The target was a Zn-ribbon domain-containing OB-fold protein from Actinomadura madurae, or possibly one domain of it: MSGRARLSSYVINHVPAPGYAGDVPYVIAIVQLDEGPRMITNLVDVPPDPRALPLDLPLELVIEPRGDQALPLFRPVPEARP

The starting binder was a nanobody, numbered here sequentially along its chain: EVQLVESGGGLVQAGDSLRLSCTASGRTLSGGLWAWFRQAPGKEREFVSVIFVIYGLYDYADSVRGRFSISADSAKNTVYLQMNSLKPEDTAVYYCAVSDNPGSINYWNLDSWDHWGQGTQVTVSS

Folding the sequences together gives this model.
Amino acid sequence: MSGRARLSSYVINHVPAPGYAGDVPYVIAIVQLDEGPRMITNLVDVPPDPRALPLDLPLELVIEPRGDQALPLFRPVPEARP
Amino acid sequence: EVQLVESGGGLVQAGDSLRLSCTASGRTLSGGLWAWFRQAPGKEREFVSVIFVIYGLYDYADSVRGRFSISADSAKNTVYLQMNSLKPEDTAVYYCAVSDNPGSINYWNLDSWDHWGQGTQVTVSS
């Protein structure tokens, strides 16, 4: 896994979902991995604003510890930030 | 504790449509992450479609994109797969799956899914 992806689609969620921990707003996305598969994950280090979330936005992997687990999240690569 | 029951399979002709249903029992899974997979004889089980109901996010395998449509009825704890323009290559046992942990998930990976139904046979003759 190269740790690279592109933004395929997303939702900016402003209302806490039942059973989910975490603050609103947050971004849930489908990302297209460079290796070919797609996955559902959160985007981090990006404003929750459509103007910051263009189609095919280049993303890089961020591993987030959550208790005993390590979650694969994604953020915009530095050169893709406005 | 969670049981998934697929229905709606059958024998159809190429070009026909068919709608599969998957209903969960044991607990309410409305708003959650659901998928359809399929397995043809002698092949590995493969991803068909996914829906994250509460967020309205969905995806399809490239081989079915534009022909299949996934949807949900949260009140009935049920997910559907509408299959249009069926081809003999779509012949398979179709499985419904649910993930208990809807965090970050590689939904093409079989190991991401915690509960599976028994499957329903779809046969498309030419």

The site lay mostly on the target's strands. From the binder's CDR2, Tyr55 and Leu57 covered a largely hydrophobic patch around target Val11 and Ile28, while Asp59 paired with target Arg38. CDR3 ran along the target from Gly36 to Thr41 and reached Pro72. All structures were computed, and so was every verdict on whether binding rose, fell or held steady; nothing was measured. Each mutant was compared with the template, the best design up to that point.

Mutating binder Tyr55 to Leu and Leu57 to Arg gave a far poorer predicted binder. Tyr55 had rested on target Asn13 and Ile28 and hydrogen-bonded to Tyr26, and Leu57 had lain against Tyr10, Val11 and Ile28. The mutant could not be placed with confidence. A charge on that hydrophobic patch may have been costly, though this pair did not separate the mutations.

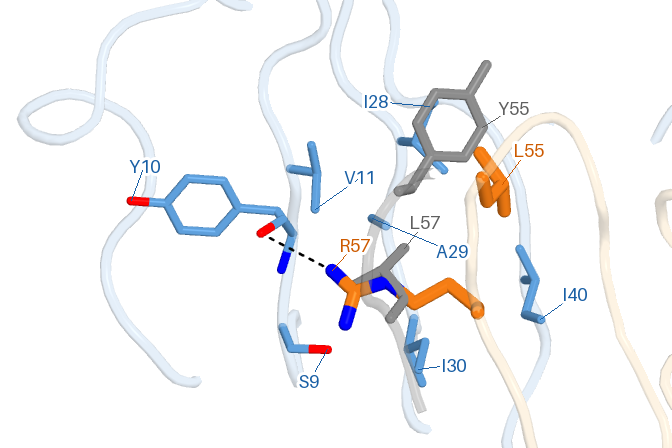
Leu57 to Arg and Tyr55 to Leu near target Tyr10, Val11 and Ile28, with old side chains gray, new ones orange and target residues blue. Each close-up shows one of several predicted models, with close polar atoms joined by dashes; some don't hold up in repeat predictions, and the text doesn't count them.

Leu57 to Pro with Asn101 to Ser was predicted to weaken binding greatly, and no reliable complex emerged. Binder Asn101 had made no steady contact, so suspicion fell on proline, which shortens the side chain and constrains the backbone.

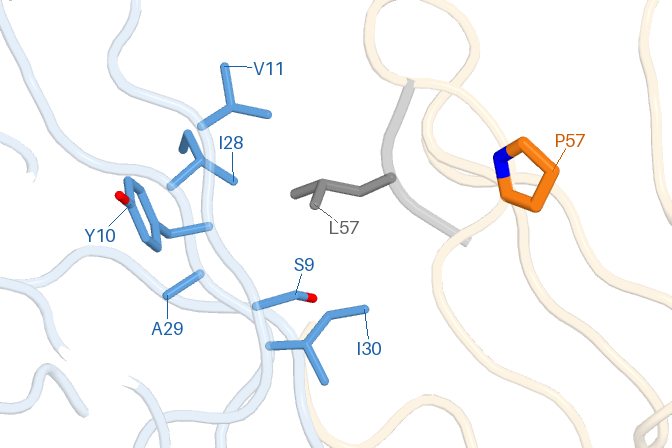
Leu57 to Pro, laid onto the earlier pose, beside target Tyr10, Val11 and Ile28.

Ile105 to Phe left predicted binding about the same, and the template stayed. Both residues made a backbone hydrogen bond with target Ile40, an interaction that needs no particular side chain.

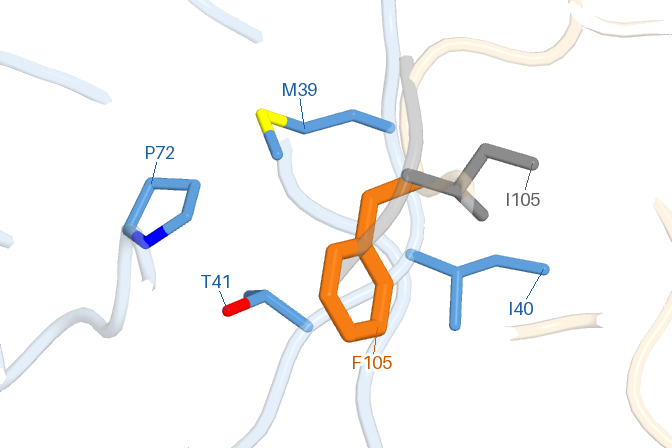
Ile105 to Phe near target Met39, Ile40 and Thr41.

Tyr55 to Leu alone made little difference to predicted binding and was not adopted. The pose changed, however: Leu55 lay against target Asn42 and formed a backbone hydrogen bond with it, in place of the contacts with Asn13, Tyr26 and Ile28. Leucine was therefore no direct stand-in for tyrosine, but the result pointed to Arg57 as the likelier problem in the first mutant.

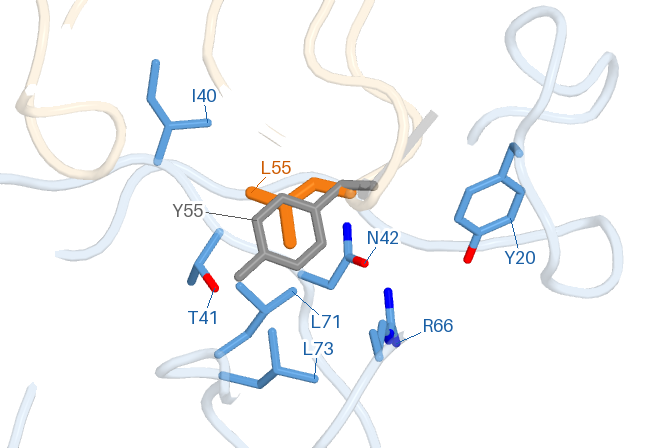
Tyr55 to Leu, with the old binder laid onto the new pose, near target Ile40, Thr41 and Asn42.

With Tyr55 to Arg, predicted binding became far weaker, and the position of the binder was uncertain. A flexible, charged side chain was probably ill suited to a spot where a ring had covered target Ile28.

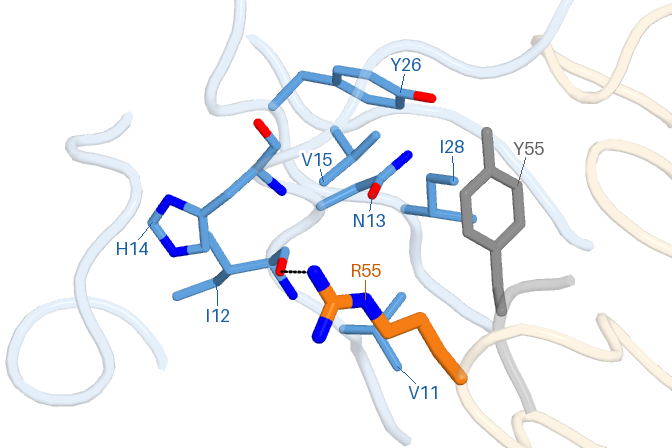
Tyr55 to Arg among target Asn13, Tyr26 and Ile28.

Tyr55 to Ile produced a poorer predicted binder, again without a dependable pose. Isoleucine has no hydroxyl to offer target Tyr26, but neither has leucine, so that loss alone did not explain the result.

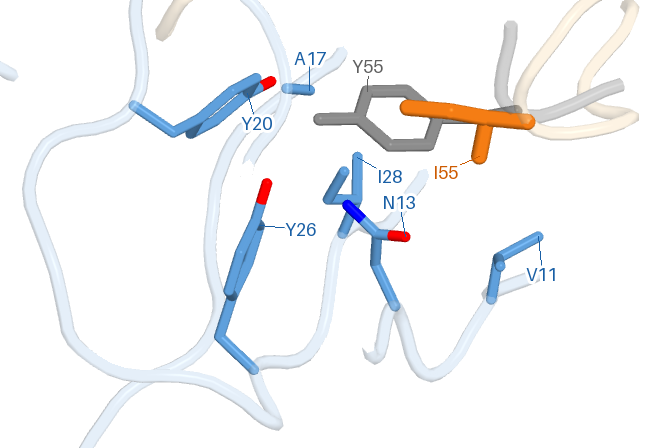
Tyr55 to Ile near target Val11, Asn13, Tyr26 and Ile28.

Together, Asp59 to Tyr and Ile105 to Val were predicted to weaken binding sharply. Binder Asp59 had lain against target Arg38 in a salt bridge, which tyrosine cannot form, whereas Ile105 had bonded through its backbone. The lost charge seemed the likelier cause, but there was no trustworthy structure to check.

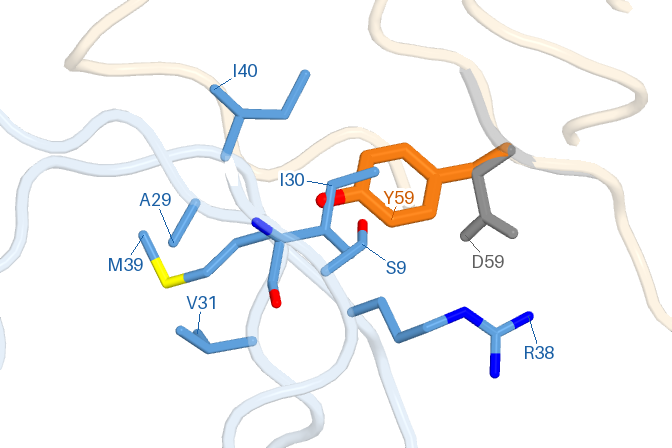
Asp59 to Tyr, laid onto the earlier pose, near target Ile30 and Arg38.

The mutant combining Leu57 to Ile and Ser104 to Asn was a poorer predicted binder, with no convincing placement. Binder Ser104 had fitted against target Thr41 and Pro72, hydrogen-bonding to the former and to the backbone of the latter. Either the longer asparagine there or the altered branching at position 57 could have spoiled the fit.

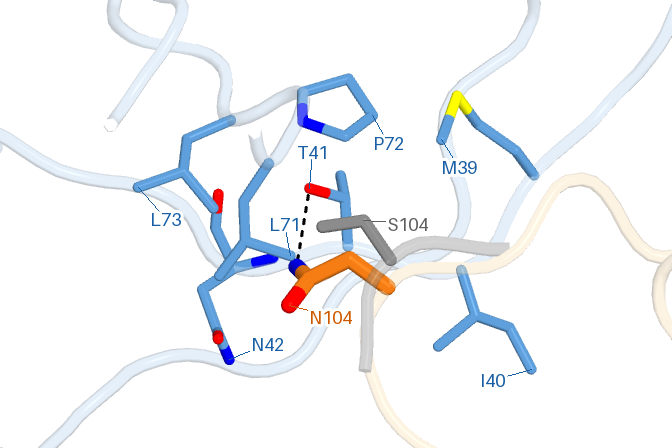
Ser104 to Asn beside target Thr41 and Pro72.

Ile54 to Arg with Gly103 to Phe was predicted to strengthen binding, and this mutant became the template. Binder Arg54 rested on target Ala17, as isoleucine had. Gly103 had only grazed target Ile40, but Phe103 reached Ile28. Binder Leu57 also gained target Ala29 and Trp108 gained Arg38, while Ser104 lost Thr41 and Ile105 lost its backbone bond to Ile40. The added hydrophobic cover was a plausible source of the gain, although neither mutation was tested alone.

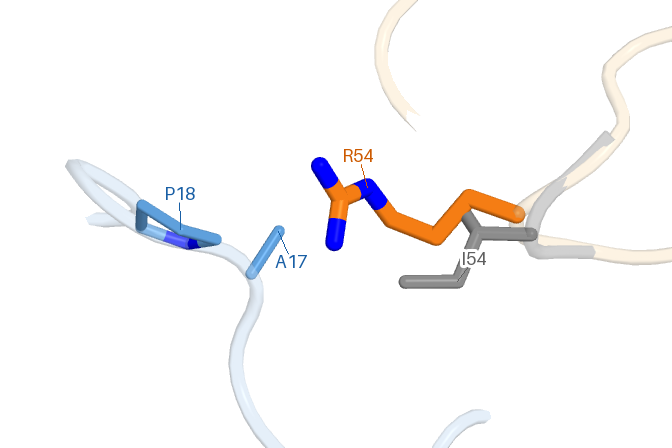
Ile54 to Arg beside target Ala17 and Pro18.

Asp59 to Glu made the new template a much poorer predicted binder and left the pose unresolved. Glutamate keeps the charge and adds just one methylene, which suggested that the pairing with target Arg38 depended on reach as well as charge.

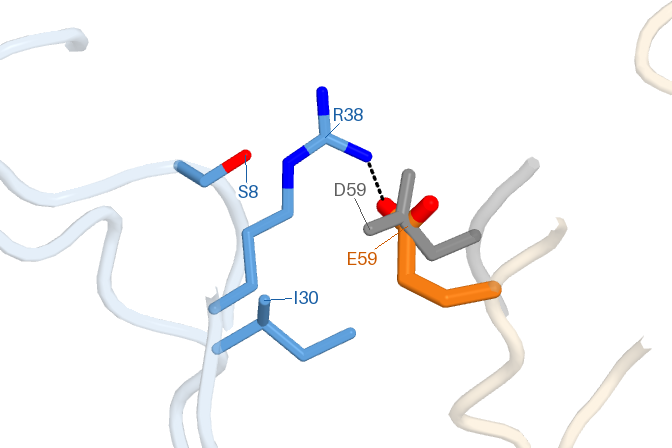
Asp59 to Glu near target Ser8, Ile30 and Arg38.

Predicted binding was essentially unchanged by Pro102 to Ala, which was not kept. Either residue only brushed target Ile40, and the return of binder Ile105's backbone bond to Ile40 brought no clear benefit.

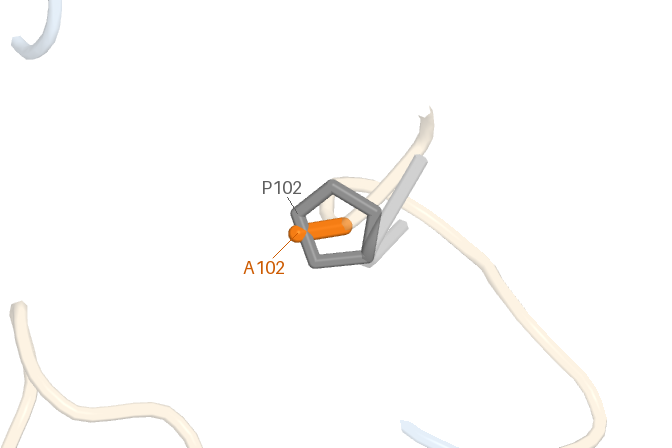
Pro102 to Ala, with no target residue close enough to be drawn.

Asp59 to Thr with Ser104 to Met was predicted to weaken binding severely, and the complex could not be modelled confidently. Threonine removed the charge facing target Arg38, and methionine added bulk where serine had sat against Pro72. The first change might have sufficed, given the glutamate result.

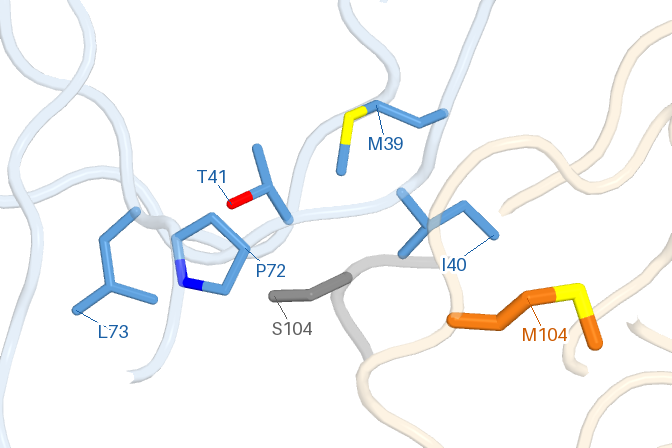
Ser104 to Met, laid onto the earlier pose, near target Thr41 and Pro72.

On this template, Tyr55 to Arg gave a far poorer predicted binder with no settled pose. The tyrosine now nestled among target Val11, Asn13, Tyr26 and Ile28, still hydrogen-bonded to Tyr26. The mutations at positions 54 and 103 had evidently not made arginine any more acceptable there.

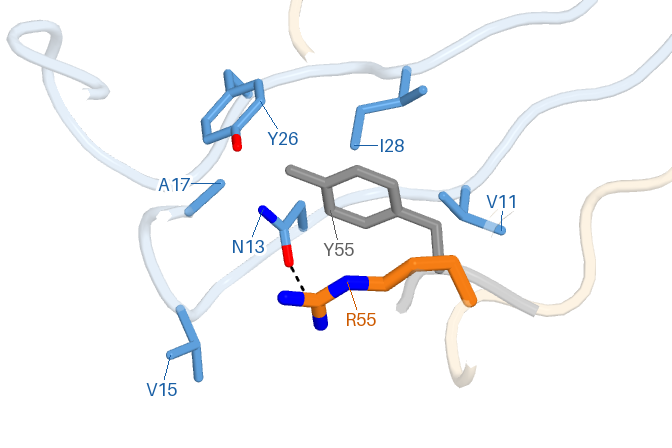
Tyr55 to Arg among target Val11, Asn13, Tyr26 and Ile28.

Leu57 to Phe was predicted to weaken binding markedly. Leucine had fitted against target Tyr10, Val11, Ile28 and Ala29, whereas the mutant had no reliable placement. Both side chains are hydrophobic, so the ring's size or shape was the probable obstacle.

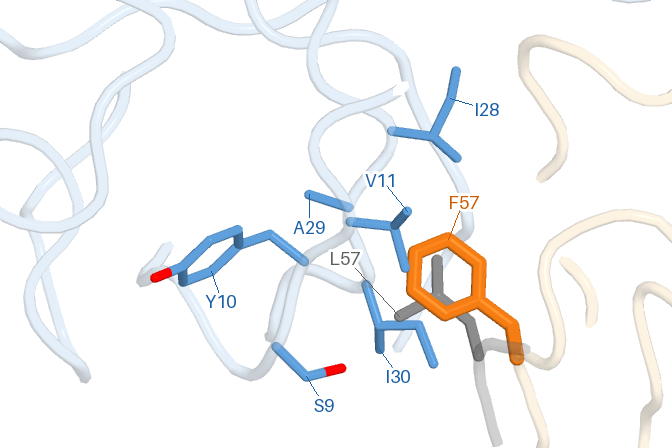
Leu57 to Phe against target Tyr10, Val11, Ile28 and Ala29.

A much poorer predicted binder came from Leu33 to Trp with Tyr55 to Phe. Binder Leu33 had touched target Ile40, where tryptophan may have been too large, and Phe55 lacked the hydroxyl for bonding to Tyr26. The pose was uncertain, and the two effects could not be separated.

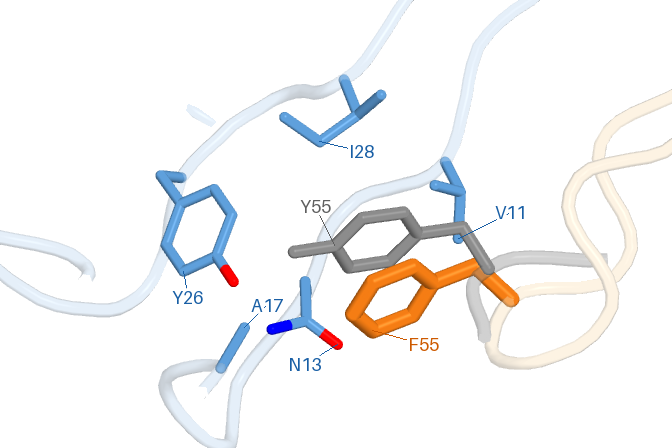
Tyr55 to Phe, laid onto the earlier pose, near target Asn13, Tyr26 and Ile28.

Tyr55 to Asp was predicted to weaken binding. Aspartate still touched target Val11 and hydrogen-bonded to Asn13, but no longer reached Tyr26 or Ile28. Binder Phe103 moved from target Ile28 to Gly19 and Tyr20, Phe52 lost Ile40, and Ile105 regained its backbone bond. The new hydrogen bonds apparently did not make up for the lost hydrophobic packing.

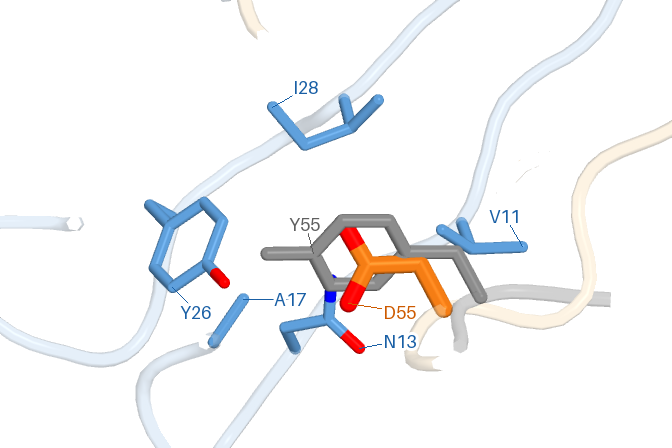
Tyr55 to Asp near target Val11, Asn13, Tyr26 and Ile28.

Trp108 to Leu gave a far better predicted binder and was carried forward as the template. Tryptophan had spread over target Gly36, Pro37 and Arg38, whereas leucine touched only Arg38. Binder Asn106 now lay against Pro37 and hydrogen-bonded to the Arg38 backbone, and Phe103 gained target Ile40. Binder Leu33 and Tyr107 lost Ile40, and Asp59 lost its packing on Arg38 but kept the salt bridge. The smaller side chain may have let CDR3 settle more favorably along the strand.

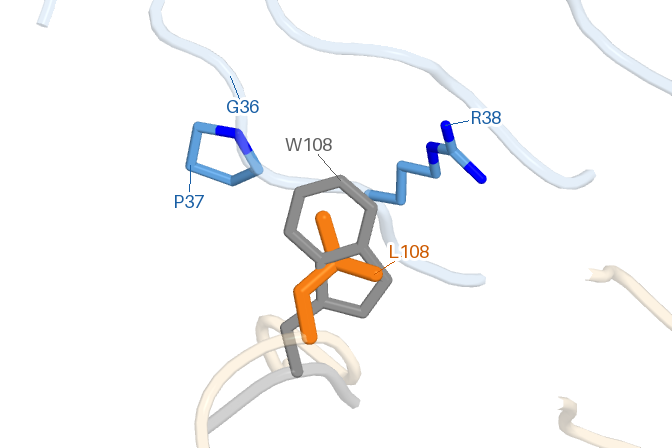
Trp108 to Leu beside target Gly36, Pro37 and Arg38.

Trp34 to Arg with Ile105 to Val was predicted to weaken binding greatly. Neither residue at binder position 34 made steady contact with the target. Ile105 had only skimmed target Arg38 and Met39, and Val105 took over the backbone bond to Ile40 from Ser104. Binder Phe103 left Ile28 and Ile40 for Tyr20, although Tyr107 gained Ile40 and Leu108 gained Pro37. Removing the tryptophan may have disturbed the nanobody's own support for CDR3, but neither mutation was isolated.

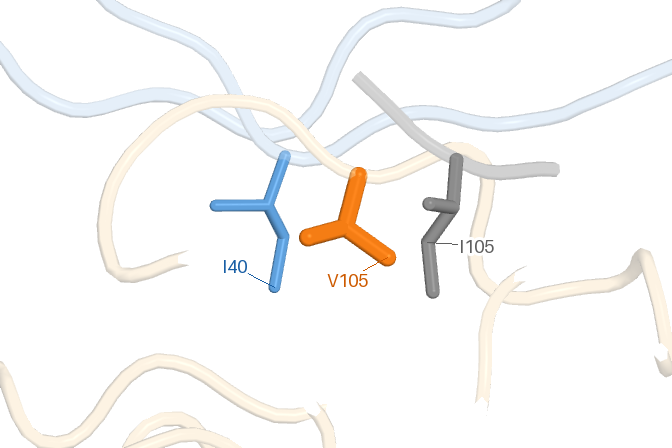
Ile105 to Val next to target Ile40.

Leu108 to Asp yielded a far poorer predicted binder. Despite its opposite charge, aspartate did not pair with target Arg38 and merely grazed Pro37. Binder Asn106 lost its bond to the Arg38 backbone and Phe103 lost Ile40. New contacts from Leu33 to Ile40, Asp59 to Ile30 and Ile105 to the Ile40 backbone did not compensate. Shrinking the side chain was thus not enough, and leucine's nonpolar contact probably mattered.

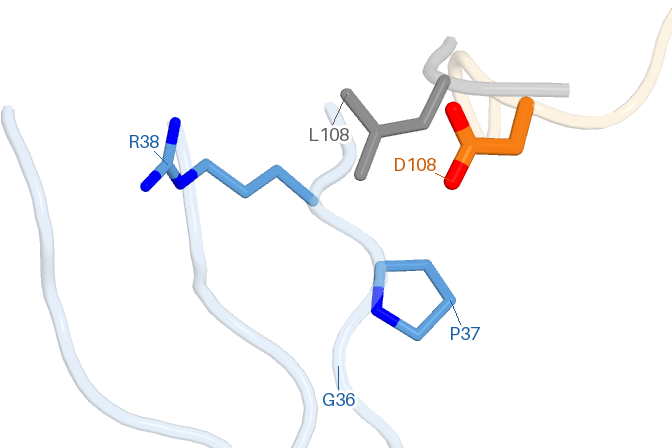
Leu108 to Asp near target Gly36, Pro37 and Arg38.

The best design carried Ile54 to Arg, Gly103 to Phe and Trp108 to Leu. It was a far better predicted binder than the start, with an interface modelled at moderate confidence: EVQLVESGGGLVQAGDSLRLSCTASGRTLSGGLWAWFRQAPGKEREFVSVIFVRYGLYDYADSVRGRFSISADSAKNTVYLQMNSLKPEDTAVYYCAVSDNPFSINYLNLDSWDHWGQGTQVTVSS

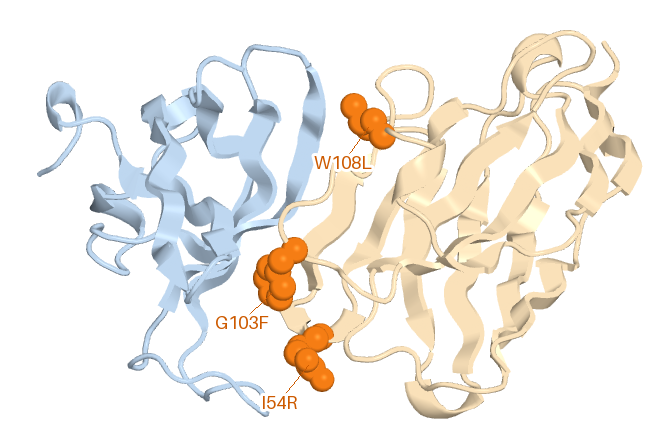
The final complex, with the target pale blue, the binder pale orange and side chains that differ from the start as orange spheres.

The predictions favored close-fitting hydrophobic cover over target Val11, Ile28 and Ile40. In the binder, that meant leucine at 57 and tyrosine at 55, with its hydrogen bond to Tyr26, alongside Phe52 and Phe103, though Phe103 was only introduced together with Arg54. At target Arg38, they favored aspartate at binder position 59 for the salt bridge and leucine at 108 for packing. Binder Tyr60, Asn106 and Tyr107 added backbone-mediated hydrogen bonds to Arg38, and Ser104 bonded to the backbones of Ile40 and Pro72. Positions 102 and 105 each tolerated a single substitution without gain. The predictions disfavored charged residues or isoleucine at 55, phenylalanine at 57, even the conservative glutamate at 59, and tryptophan or aspartate at 108.